The target is a type 1 periplasmic binding fold superfamily protein from Bacteroidota.

Target sequence: MIFAFSRPASLLAPVVLALGLLGSCSKDETPLPAVRENELITSLRLKFVNQASPTDVRLATWKDLDGQGGNPPVIDAITLPANAVYTLTVDAVLNETSTTSEDVTPEIVREATNHLFVYKPTGAPLTVVVTDKDSQGLPFGLQARATTAGAGNGSLRVILRHQVGTKDGTETPGSTDFDTTFPVTIR

Starting binder sequence: SSEGYFKSKEDYDNFLREYIKELQARLDRVLAEIEKSGGKPTPEQEAKAIRLIRKIKEAKEELAQ

A model of the two together, with the target as the first chain:
């Protein structure tokens, strides 16, 4: 029984509503127009670990909670030393409100063959190369190598692409789950 | 499959167990919100509950393999 997972008898009303909604057509062929298949993504945390000094760990967070009615977006600056190599990971992809935080990262990992993280450094002497692959051998981007050269300022654009049934290793197919840009300083 | 991204089946099964716990916690929260507001879900709450129930079922089936 659907509600035998975690609920006592008070679950009968949700079961009736769920069955009524699902019984109108074949399963999952008509997604609800007002609700997306995945959770909304409001936040991204990047983690940089220096390959030469593993205690050198740097985090950068983007948050855009609730848009119009709430606080403005928060975007951390990325500061990295010149002439260094960092392991870059997507530490968390989140759906947050002022009172809740839901970790969407496991859903993305489970659906890696339908997702691609794209990294676009501009202006800064920063190179980012995706180093992980999905189960079909195509790039994924949960992990990358970030290499800095001399000093300079610029940006790092990070895009999550949703590419159900169309993933081919490029960013072109599909739609965008989020698209955000971090300021970058290499010194 | 997603199992190929992990180093072993045991690592993937542990990932699935944690994933199921997270989804169950989300479902518990949605059902509690519905109950606090008089037991009538909004369309968004209903759709989220249905999606979570399906994802939990699918993950448990995969774990049992």
């Amino acid at each position: 029984m659907i509600f035998a997972f975690s609920r006592p008898a008070s679950l009968l009303a949700p079961v009736v509503l769920a069955l009524g909604l699902l019984g109108s057509c074949s399963k999952d062929e008509t997604p609800l127009p007002a609700v997306r298949e995945n959770e909304l993504i409001t936040s991204l945390r990047l983690k940089f670990v220096n390959q030469a000094s593993p205690t050198d760990v740097r985090l950068a967070t983007w948050k855009d909670l609730d848009g119009q009615g709430g606080n403005p977006p928060v975007i951390d600056a990325i500061t990295l030393p010149a002439n260094a190599v960092y392991t870059l990971t997507v530490d968390a992809v989140l759906n947050e409100t002022s009172t809740t935080s839901e970790d969407v990262t496991p859903e993305i990992v489970r659906e890696a063959t339908n997702h691609l993280f794209v990294y676009k450094p501009t202006g800064a002497p920063l190179t980012v190369v995706v180093t992980d692959k999905d189960s079909q051998g195509l790039p994924f981007g949960l992990q990358a190598r970030a290499t800095t050269a001399g000093a300079g300022n610029g940006s790092l654009r990070v895009i999550l692409r949703h590419q159900v049934g169309t993933k081919d290793g490029t960013e072109t197919p599909g739609s965008t789950d989020f698209d955000t840009t971090f300021p970058v300083t290499i010194r | 499959s997603s199992e190929g991204y992990f180093k072993s089946k045991e690592d993937y099964d542990n990932f699935l167990r944690e994933y199921i716990k997270e989804l169950q916690a989300r479902l518990d929260r949605v059902l509690a919100e519905i109950e606090k507001s008089g037991g009538k879900p909004t369309p968004e709450q209903e759709a989220k509950a249905i999606r979570l129930i399906r994802k939990i079922k699918e993950a448990k089936e995969e774990l049992a393999q």

Every structure and every binding outcome below was computed by a model; nothing was measured in a lab.

## Round 1: Glu58Tyr

Glu58Tyr is likely, relative to the parent (here the starting design), strongly detrimental to binding the target, according to the prediction. Glu58 sits on the binder's second helix, where it only grazed the target's Arg110. The model gave no trustworthy placement for the tyrosine version, so there are no new contacts to compare. One plausible reason for the large drop is charge: glutamate puts a negative group near a positively charged arginine, and tyrosine is neutral. The parent stayed as it was.

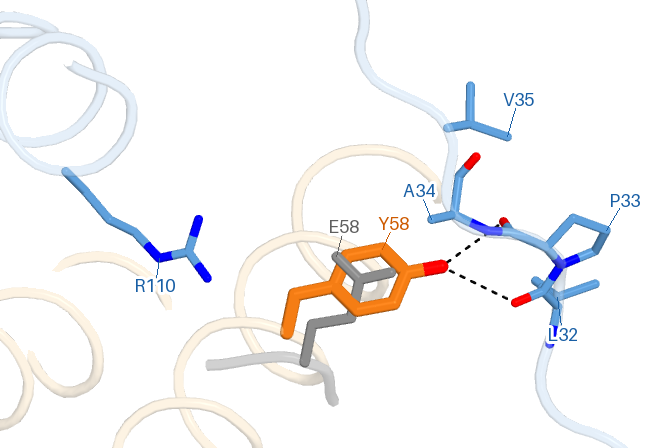
Close-up of Glu58Tyr, with the old side chain in gray, the new one in orange and the target's residues, including Val35 and Arg110, in blue. The close-ups each come from a single predicted structure, whose polar contacts are dashed; the discussion ignores those that don't recur across predictions.

## Round 2: Glu44Trp

Once the Glu44Trp variant is considered, binding of the binder to the target is expected to decrease relative to the parent. Glu44 is also on the second helix, but it had no lasting contact with the target. Tryptophan is much larger, and it swaps a charged, water-loving side chain for a mostly greasy one. The model couldn't settle on a reliable pose for this variant, and the old residue had no contact to lose, so the contacts don't explain the predicted drop. The starting design remained the parent.

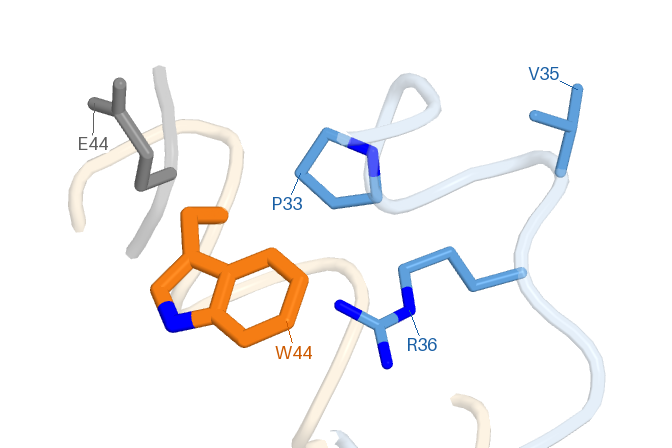
Close-up of Glu44Trp, with the target's Pro33, Val35 and Arg36 drawn.

## Round 3: Asp28Phe

The Asp28Phe variant is predicted to keep roughly the affinity of the parent. Asp28 lies on the binder's first helix and made no steady contact with the target. Neither did the phenylalanine that replaced it, even though the side chain went from small and charged to large and aromatic. The modelled pose did shift, and the binder's Ser2 picked up a hydrogen bond to the backbone of the target's Val109, but that brought no clear predicted benefit. The likely reading is that position 28 matters little because it doesn't engage the target directly. The substitution was not carried forward.

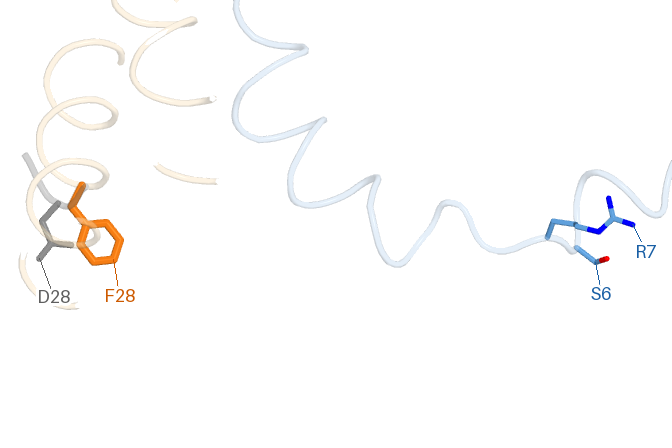
Close-up of Asp28Phe, with the target's Ser6 and Arg7 drawn.

## Round 4: Ser2Gly

The short version for Ser2Gly: likely better binding, by a plain margin in the prediction. Residue 2 is in the loop at the start of the binder. As serine it had no steady contact with the target. As glycine, its backbone formed a hydrogen bond with the backbone of the target's Arg110. The pose shifted too, and the binder's Tyr5 gained a hydrogen bond to the target's Asp132. Glycine has no side chain beyond a hydrogen, so it may let this stretch of loop come closer to the target than serine did. Ser2Gly was kept, and the design carrying it became the new parent.

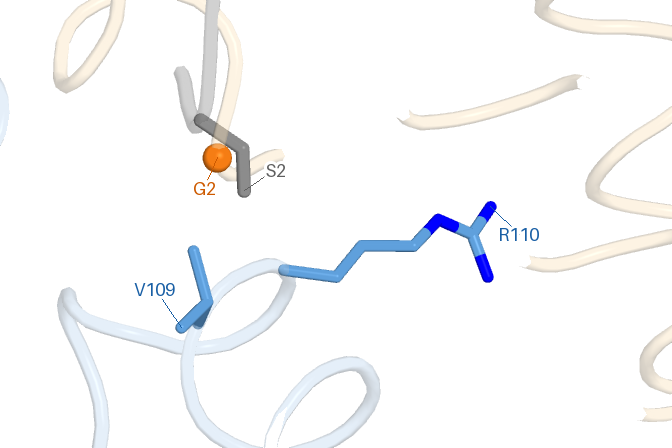
Close-up of Ser2Gly, with the old binder laid onto the new pose and the target's Val109 and Arg110 drawn.

## Round 5: Glu58Leu

The predicted outcome of Glu58Leu is a loss of binding to the target. This round returned to position 58, now in the Ser2Gly background. The parent's glutamate just brushed the target's Arg110. With leucine there, the binder's own backbone at position 58 made a hydrogen bond to Arg110, and the pose shifted. That new bond did not rescue the prediction. Leucine, like the tyrosine tried earlier, carries no charge, so both results fit the idea that a negative side chain is useful beside this arginine. Glu58 was retained.

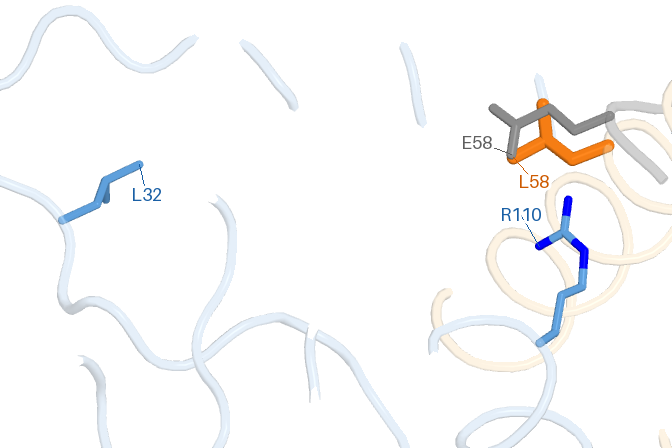
Close-up of Glu58Leu, with the target's Leu32 and Arg110 drawn.

## Round 6: Arg51Tyr

If I had to sum up the prediction for Arg51Tyr in a word, it'd be worse, and by a lot. Arg51, on the second helix, faced an acidic patch of the target: it lay against Glu37 and formed a salt bridge with Glu39. The tyrosine variant came back without a dependable pose, so its contacts can't be read. Still, tyrosine has no positive charge to pair with those glutamates, which probably accounts for at least part of the loss. The parent kept its arginine.

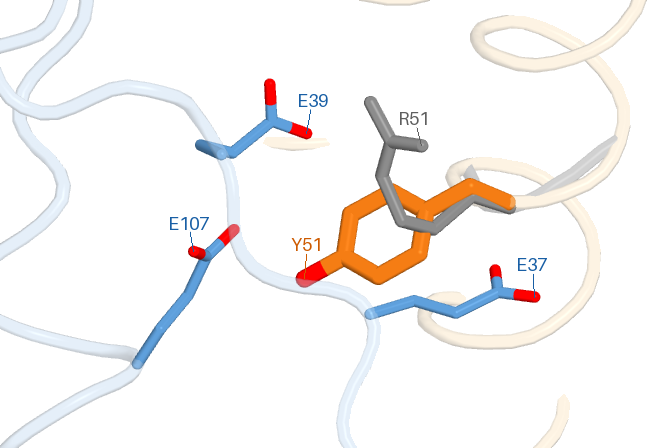
Close-up of Arg51Tyr, with the variant laid onto the earlier design's pose and the target's Glu37, Glu39 and Glu107 drawn.

## Round 7: Tyr19His

Tyr19His is likely, relative to the parent, highly detrimental to binding the target, as the model sees it. Tyr19 sits on the first helix and rested against three residues of one target helix: Pro106, Glu107 and Arg110. No confident structure emerged for the histidine version. Histidine is still aromatic, but its ring is smaller and more polar, and it lacks tyrosine's hydroxyl. It may simply cover this surface less well. The substitution was dropped.

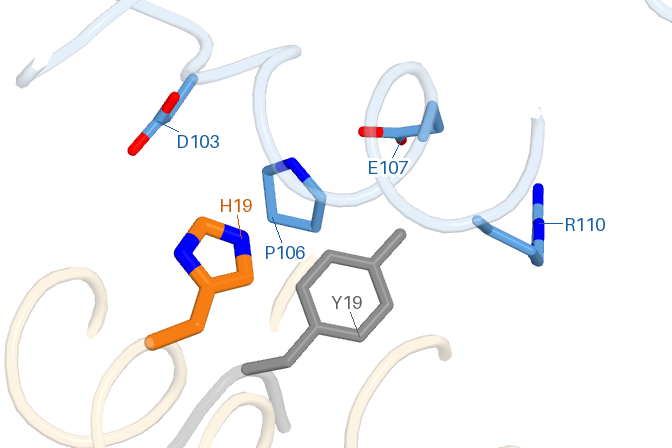
Close-up of Tyr19His, with the target's Asp103, Pro106, Glu107 and Arg110 drawn.

## Round 8: Arg51Asn

Once the Arg51Asn variant is considered, binding of the binder to the target is expected to decrease sharply relative to the parent. Here the model did offer a pose. Asparagine had no steady contact with the target, so both the packing on Glu37 and the salt bridge with Glu39 were gone. As the pose shifted, the binder's Glu22 gained a hydrogen bond to the backbone of the target's Asp103, which was evidently not enough to compensate. Asparagine is polar but uncharged and shorter than arginine. Together with the tyrosine result, this suggests that the positive charge at position 51 is worth keeping, and it was kept.

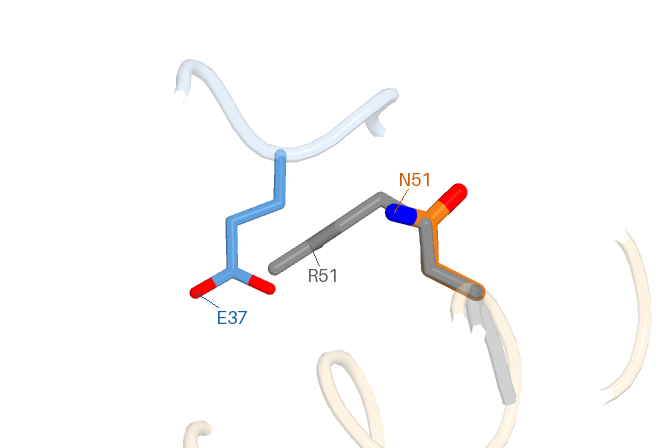
Close-up of Arg51Asn, with the old binder laid onto the new pose and the target's Glu37 drawn.

## Round 9: Arg26Lys

The Arg26Lys variant is predicted to lose a great deal of affinity for the target. Arg26, on the first helix, did three jobs in the parent: it packed against the target's Glu102, hydrogen-bonded to the backbone of Asp103 and formed a salt bridge with Glu107. Lysine still packed on Glu102 and formed a salt bridge with it, but the other two contacts disappeared. The pose also shifted, and the binder's Tyr5 lost its hydrogen bond to Asp132. Lysine has the same charge as arginine but fewer groups for hydrogen bonding, so charge alone may not be enough here. Arg26 stayed.

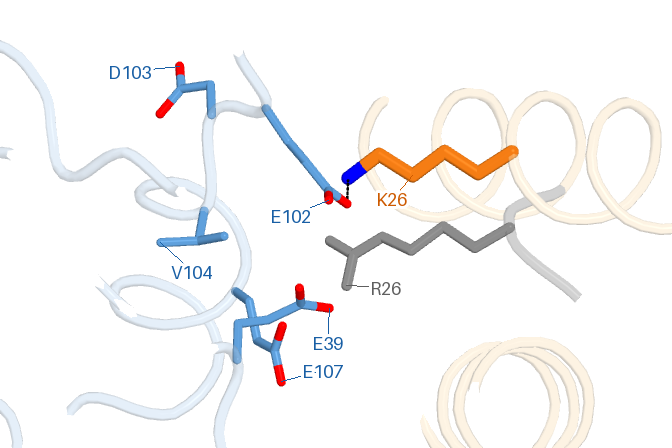
Close-up of Arg26Lys, with target residues including Glu102, Asp103 and Glu107 drawn.

## Round 10: Glu61His

The short version for Glu61His: likely worse binding, in the model's view. Glu61 is near the end of the second helix and had no steady contact with the target. Histidine had none either. The pose moved, but no particular contact was clearly won or lost, so the contacts offer no explanation for the predicted drop. It is a reminder that a position away from the target is not automatically free to change. The parent was unchanged.

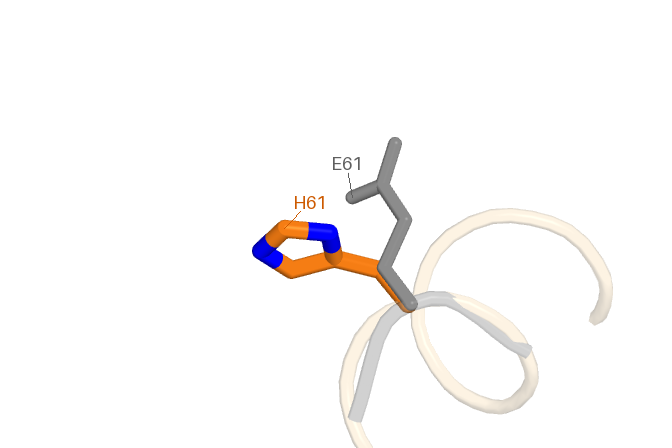
Close-up of Glu61His, with the old binder laid onto the new pose and no target residue close enough to be drawn.

## Round 11: Leu23Phe

The predicted outcome of Leu23Phe is a large gain in binding to the target. Leu23, on the first helix, only skimmed the target's Glu107, while phenylalanine packed firmly against it. The larger aromatic side chain probably covers more of the target here.

The shifted pose rearranged the neighbors as well. The binder's Tyr19 gained a hydrogen bond to Arg110, and Arg51 gained a salt bridge with Glu107. In exchange, Tyr5 lost its hydrogen bond to Asp132, Arg51 no longer packed on Glu37, and Lys55 traded a salt bridge with Glu107 for an unfavorable spot near the like-charged Arg110. Leu23Phe was kept, so the new parent carried both Ser2Gly and Leu23Phe.

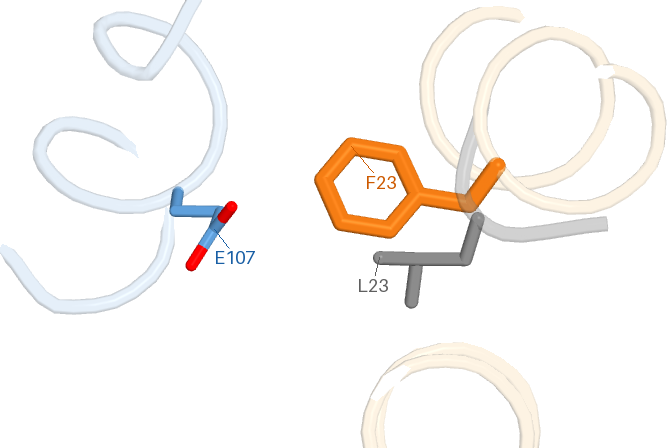
Close-up of Leu23Phe, with the target's Glu107 drawn.

## Round 12: Asp28Lys

If I had to sum up the prediction for Asp28Lys in a word, it'd be neutral. The substitution reverses the charge at position 28, yet neither the aspartate nor the lysine had a steady contact with the target. The pose shifted, and the binder's Arg54 gained a salt bridge with the target's Glu37, without a clear predicted improvement. As with phenylalanine at this position, the lack of direct contact is the likeliest reason that so little changed. Asp28 stayed in the parent.

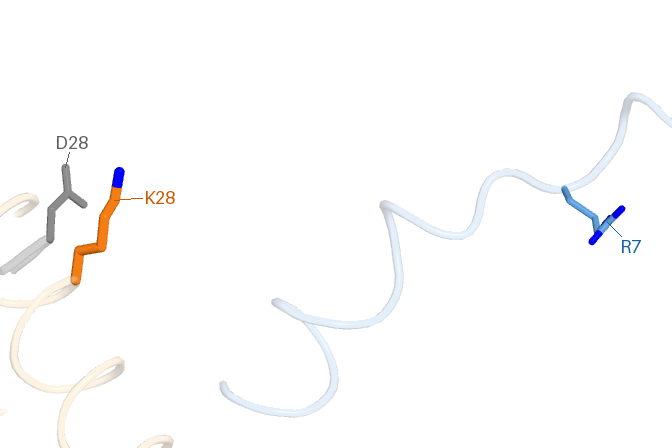
Close-up of Asp28Lys, with the target's Arg7 drawn.

## Round 13: Tyr19Leu

Tyr19Leu is likely, relative to the parent, severely detrimental to binding the target, by the model's estimate. In this parent, Tyr19 packed on Pro106, Glu107 and Arg110 and also hydrogen-bonded to Arg110. Leucine kept the packing on Pro106 and Arg110 but lost the contact with Glu107 and the hydrogen bond. Nearby, the binder's Lys55 regained a salt bridge with Glu107 and moved out of its awkward spot by Arg110, while Arg51 lost its salt bridge with Glu107. Leucine is greasy but has neither an aromatic ring nor a hydroxyl. Since histidine also did badly, tyrosine's mix of size and polarity seems to suit this spot. It was kept.

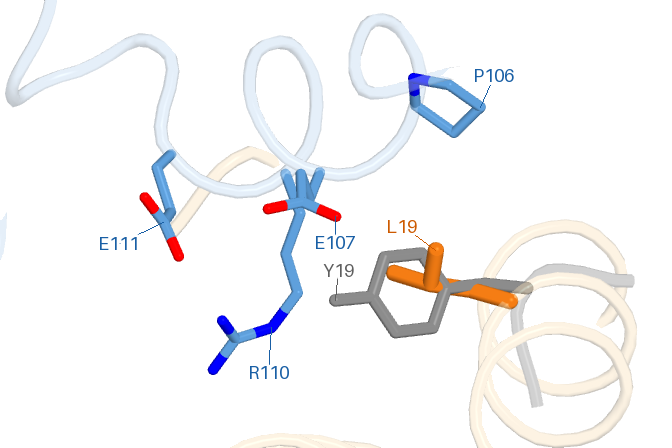
Close-up of Tyr19Leu, with the target's Pro106, Glu107, Arg110 and Glu111 drawn.

## Round 14: Arg26Tyr

Once the Arg26Tyr variant is considered, binding of the binder to the target is expected to decrease relative to the parent. Tyrosine reproduced both of arginine's contacts in this parent: packing on Glu102 and a hydrogen bond to the backbone of Asp103. What it can't supply is a positive charge next to an acidic residue, which may be why it fell short.

Other contacts moved too. The binder's Tyr5 gained packing on Val109 and a hydrogen bond to Asp132, and Lys55 swapped a salt bridge with Glu111 for one with Glu39. Arg51 lost its salt bridge with Glu107. Arg26 remained in place.

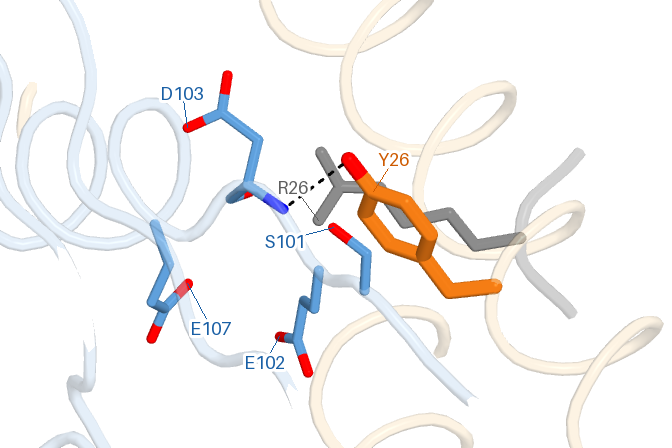
Close-up of Arg26Tyr, with the target's Ser101, Glu102, Asp103 and Glu107 drawn.

## Round 15: Glu3Asp

The Glu3Asp variant is predicted to lose affinity for the target. Glu3 is in the opening loop and made only glancing contact with the target's Ser135; aspartate made no steady contact. More striking was what happened around it. Ser1 lost its backbone hydrogen bond to Thr113, Gly2 lost its backbone pairing with Arg110, and Arg26 no longer packed on Glu102. Tyr5 gained packing on Val109 and a backbone hydrogen bond with Lys133, which didn't make up the difference. Aspartate keeps the charge but is shorter, and that small change may be enough to unsettle the loop. Glu3 was retained.

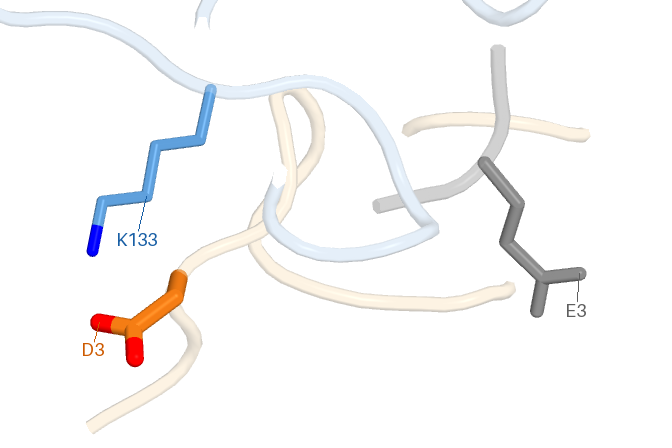
Close-up of Glu3Asp, with the old binder laid onto the new pose and the target's Lys133 drawn.

## Round 16: Arg26Met

The short version for Arg26Met: likely much worse binding, if the model is to be believed. Methionine only grazed Asp103, losing both the packing on Glu102 and the hydrogen bond to Asp103's backbone. The binder gained salt bridges elsewhere, from Arg54 and Lys55 to Glu37 and from Lys55 to Glu107, and Glu58 moved away from the like-charged Glu111. None of that offset the predicted loss. Methionine is long and flexible but uncharged, and its side chain is a poor hydrogen bonder, so it likely can't stand in for arginine beside these acidic residues. The parent held.

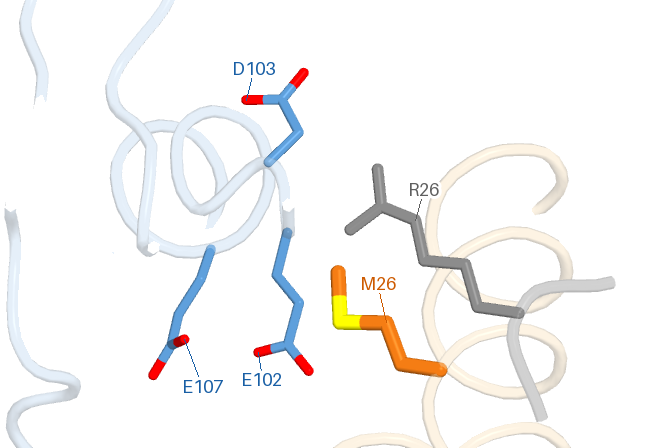
Close-up of Arg26Met, with the target's Glu102, Asp103 and Glu107 drawn.

## Round 17: Leu16Val

The predicted outcome of Leu16Val is a heavy loss of binding to the target. Leu16, on the first helix, packed on the target's Arg110; valine had no steady contact there. Two other holds on the same arginine went as well: the hydrogen bond from Tyr19 and the salt bridge from Glu58. Lys55 moved away from Arg110, easing a like-charge clash, and Tyr5 gained a backbone hydrogen bond with Lys133. Valine is just as greasy as leucine but shorter, so it may not reach far enough. Leu16 stayed.

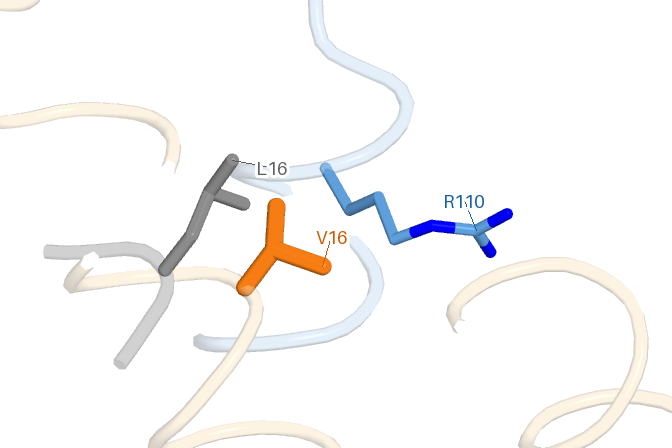
Close-up of Leu16Val, with the target's Arg110 drawn.

## What this target wants from a binder

The best design overall is the starting binder with Ser2Gly and Leu23Phe, predicted to bind far better than the start.

Final binder sequence: SGEGYFKSKEDYDNFLREYIKEFQARLDRVLAEIEKSGGKPTPEQEAKAIRLIRKIKEAKEELAQ

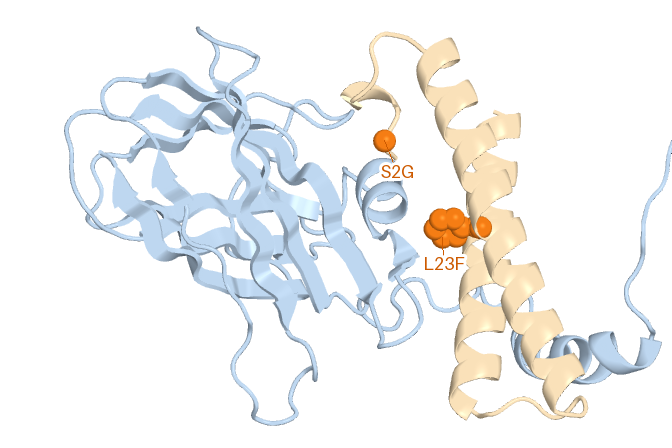
The whole final complex, with the target in pale blue, the binder in pale orange and the side chains that differ from the start shown as orange spheres.

The predictions favor a first helix that lies snugly against the target helix containing Pro106, Glu107 and Arg110. Position 19 wants tyrosine, with its ring and its hydroxyl; histidine and leucine both fell far short. Position 16 wants leucine's reach rather than valine's, and position 23 does better with a broad aromatic than with leucine.

Charge should complement the target. Position 26 favors arginine, which offers both a positive charge and a hydrogen bond to Asp103's backbone. Lysine, tyrosine and methionine each gave up at least one of these. Position 51 also favors arginine, facing target glutamates, and position 58 favors glutamate near Arg110, although the missing poses for both tyrosine variants leave some doubt.

In the opening loop, glycine at position 2 and glutamate at position 3 look best among the few options tried, perhaps because they let the backbone settle against the target.

What to avoid, then, is neutral side chains at the charged positions and shortened ones at the packing positions. Position 28 seems tolerant, but Glu44 and Glu61 are better left alone, even though their contacts don't show why.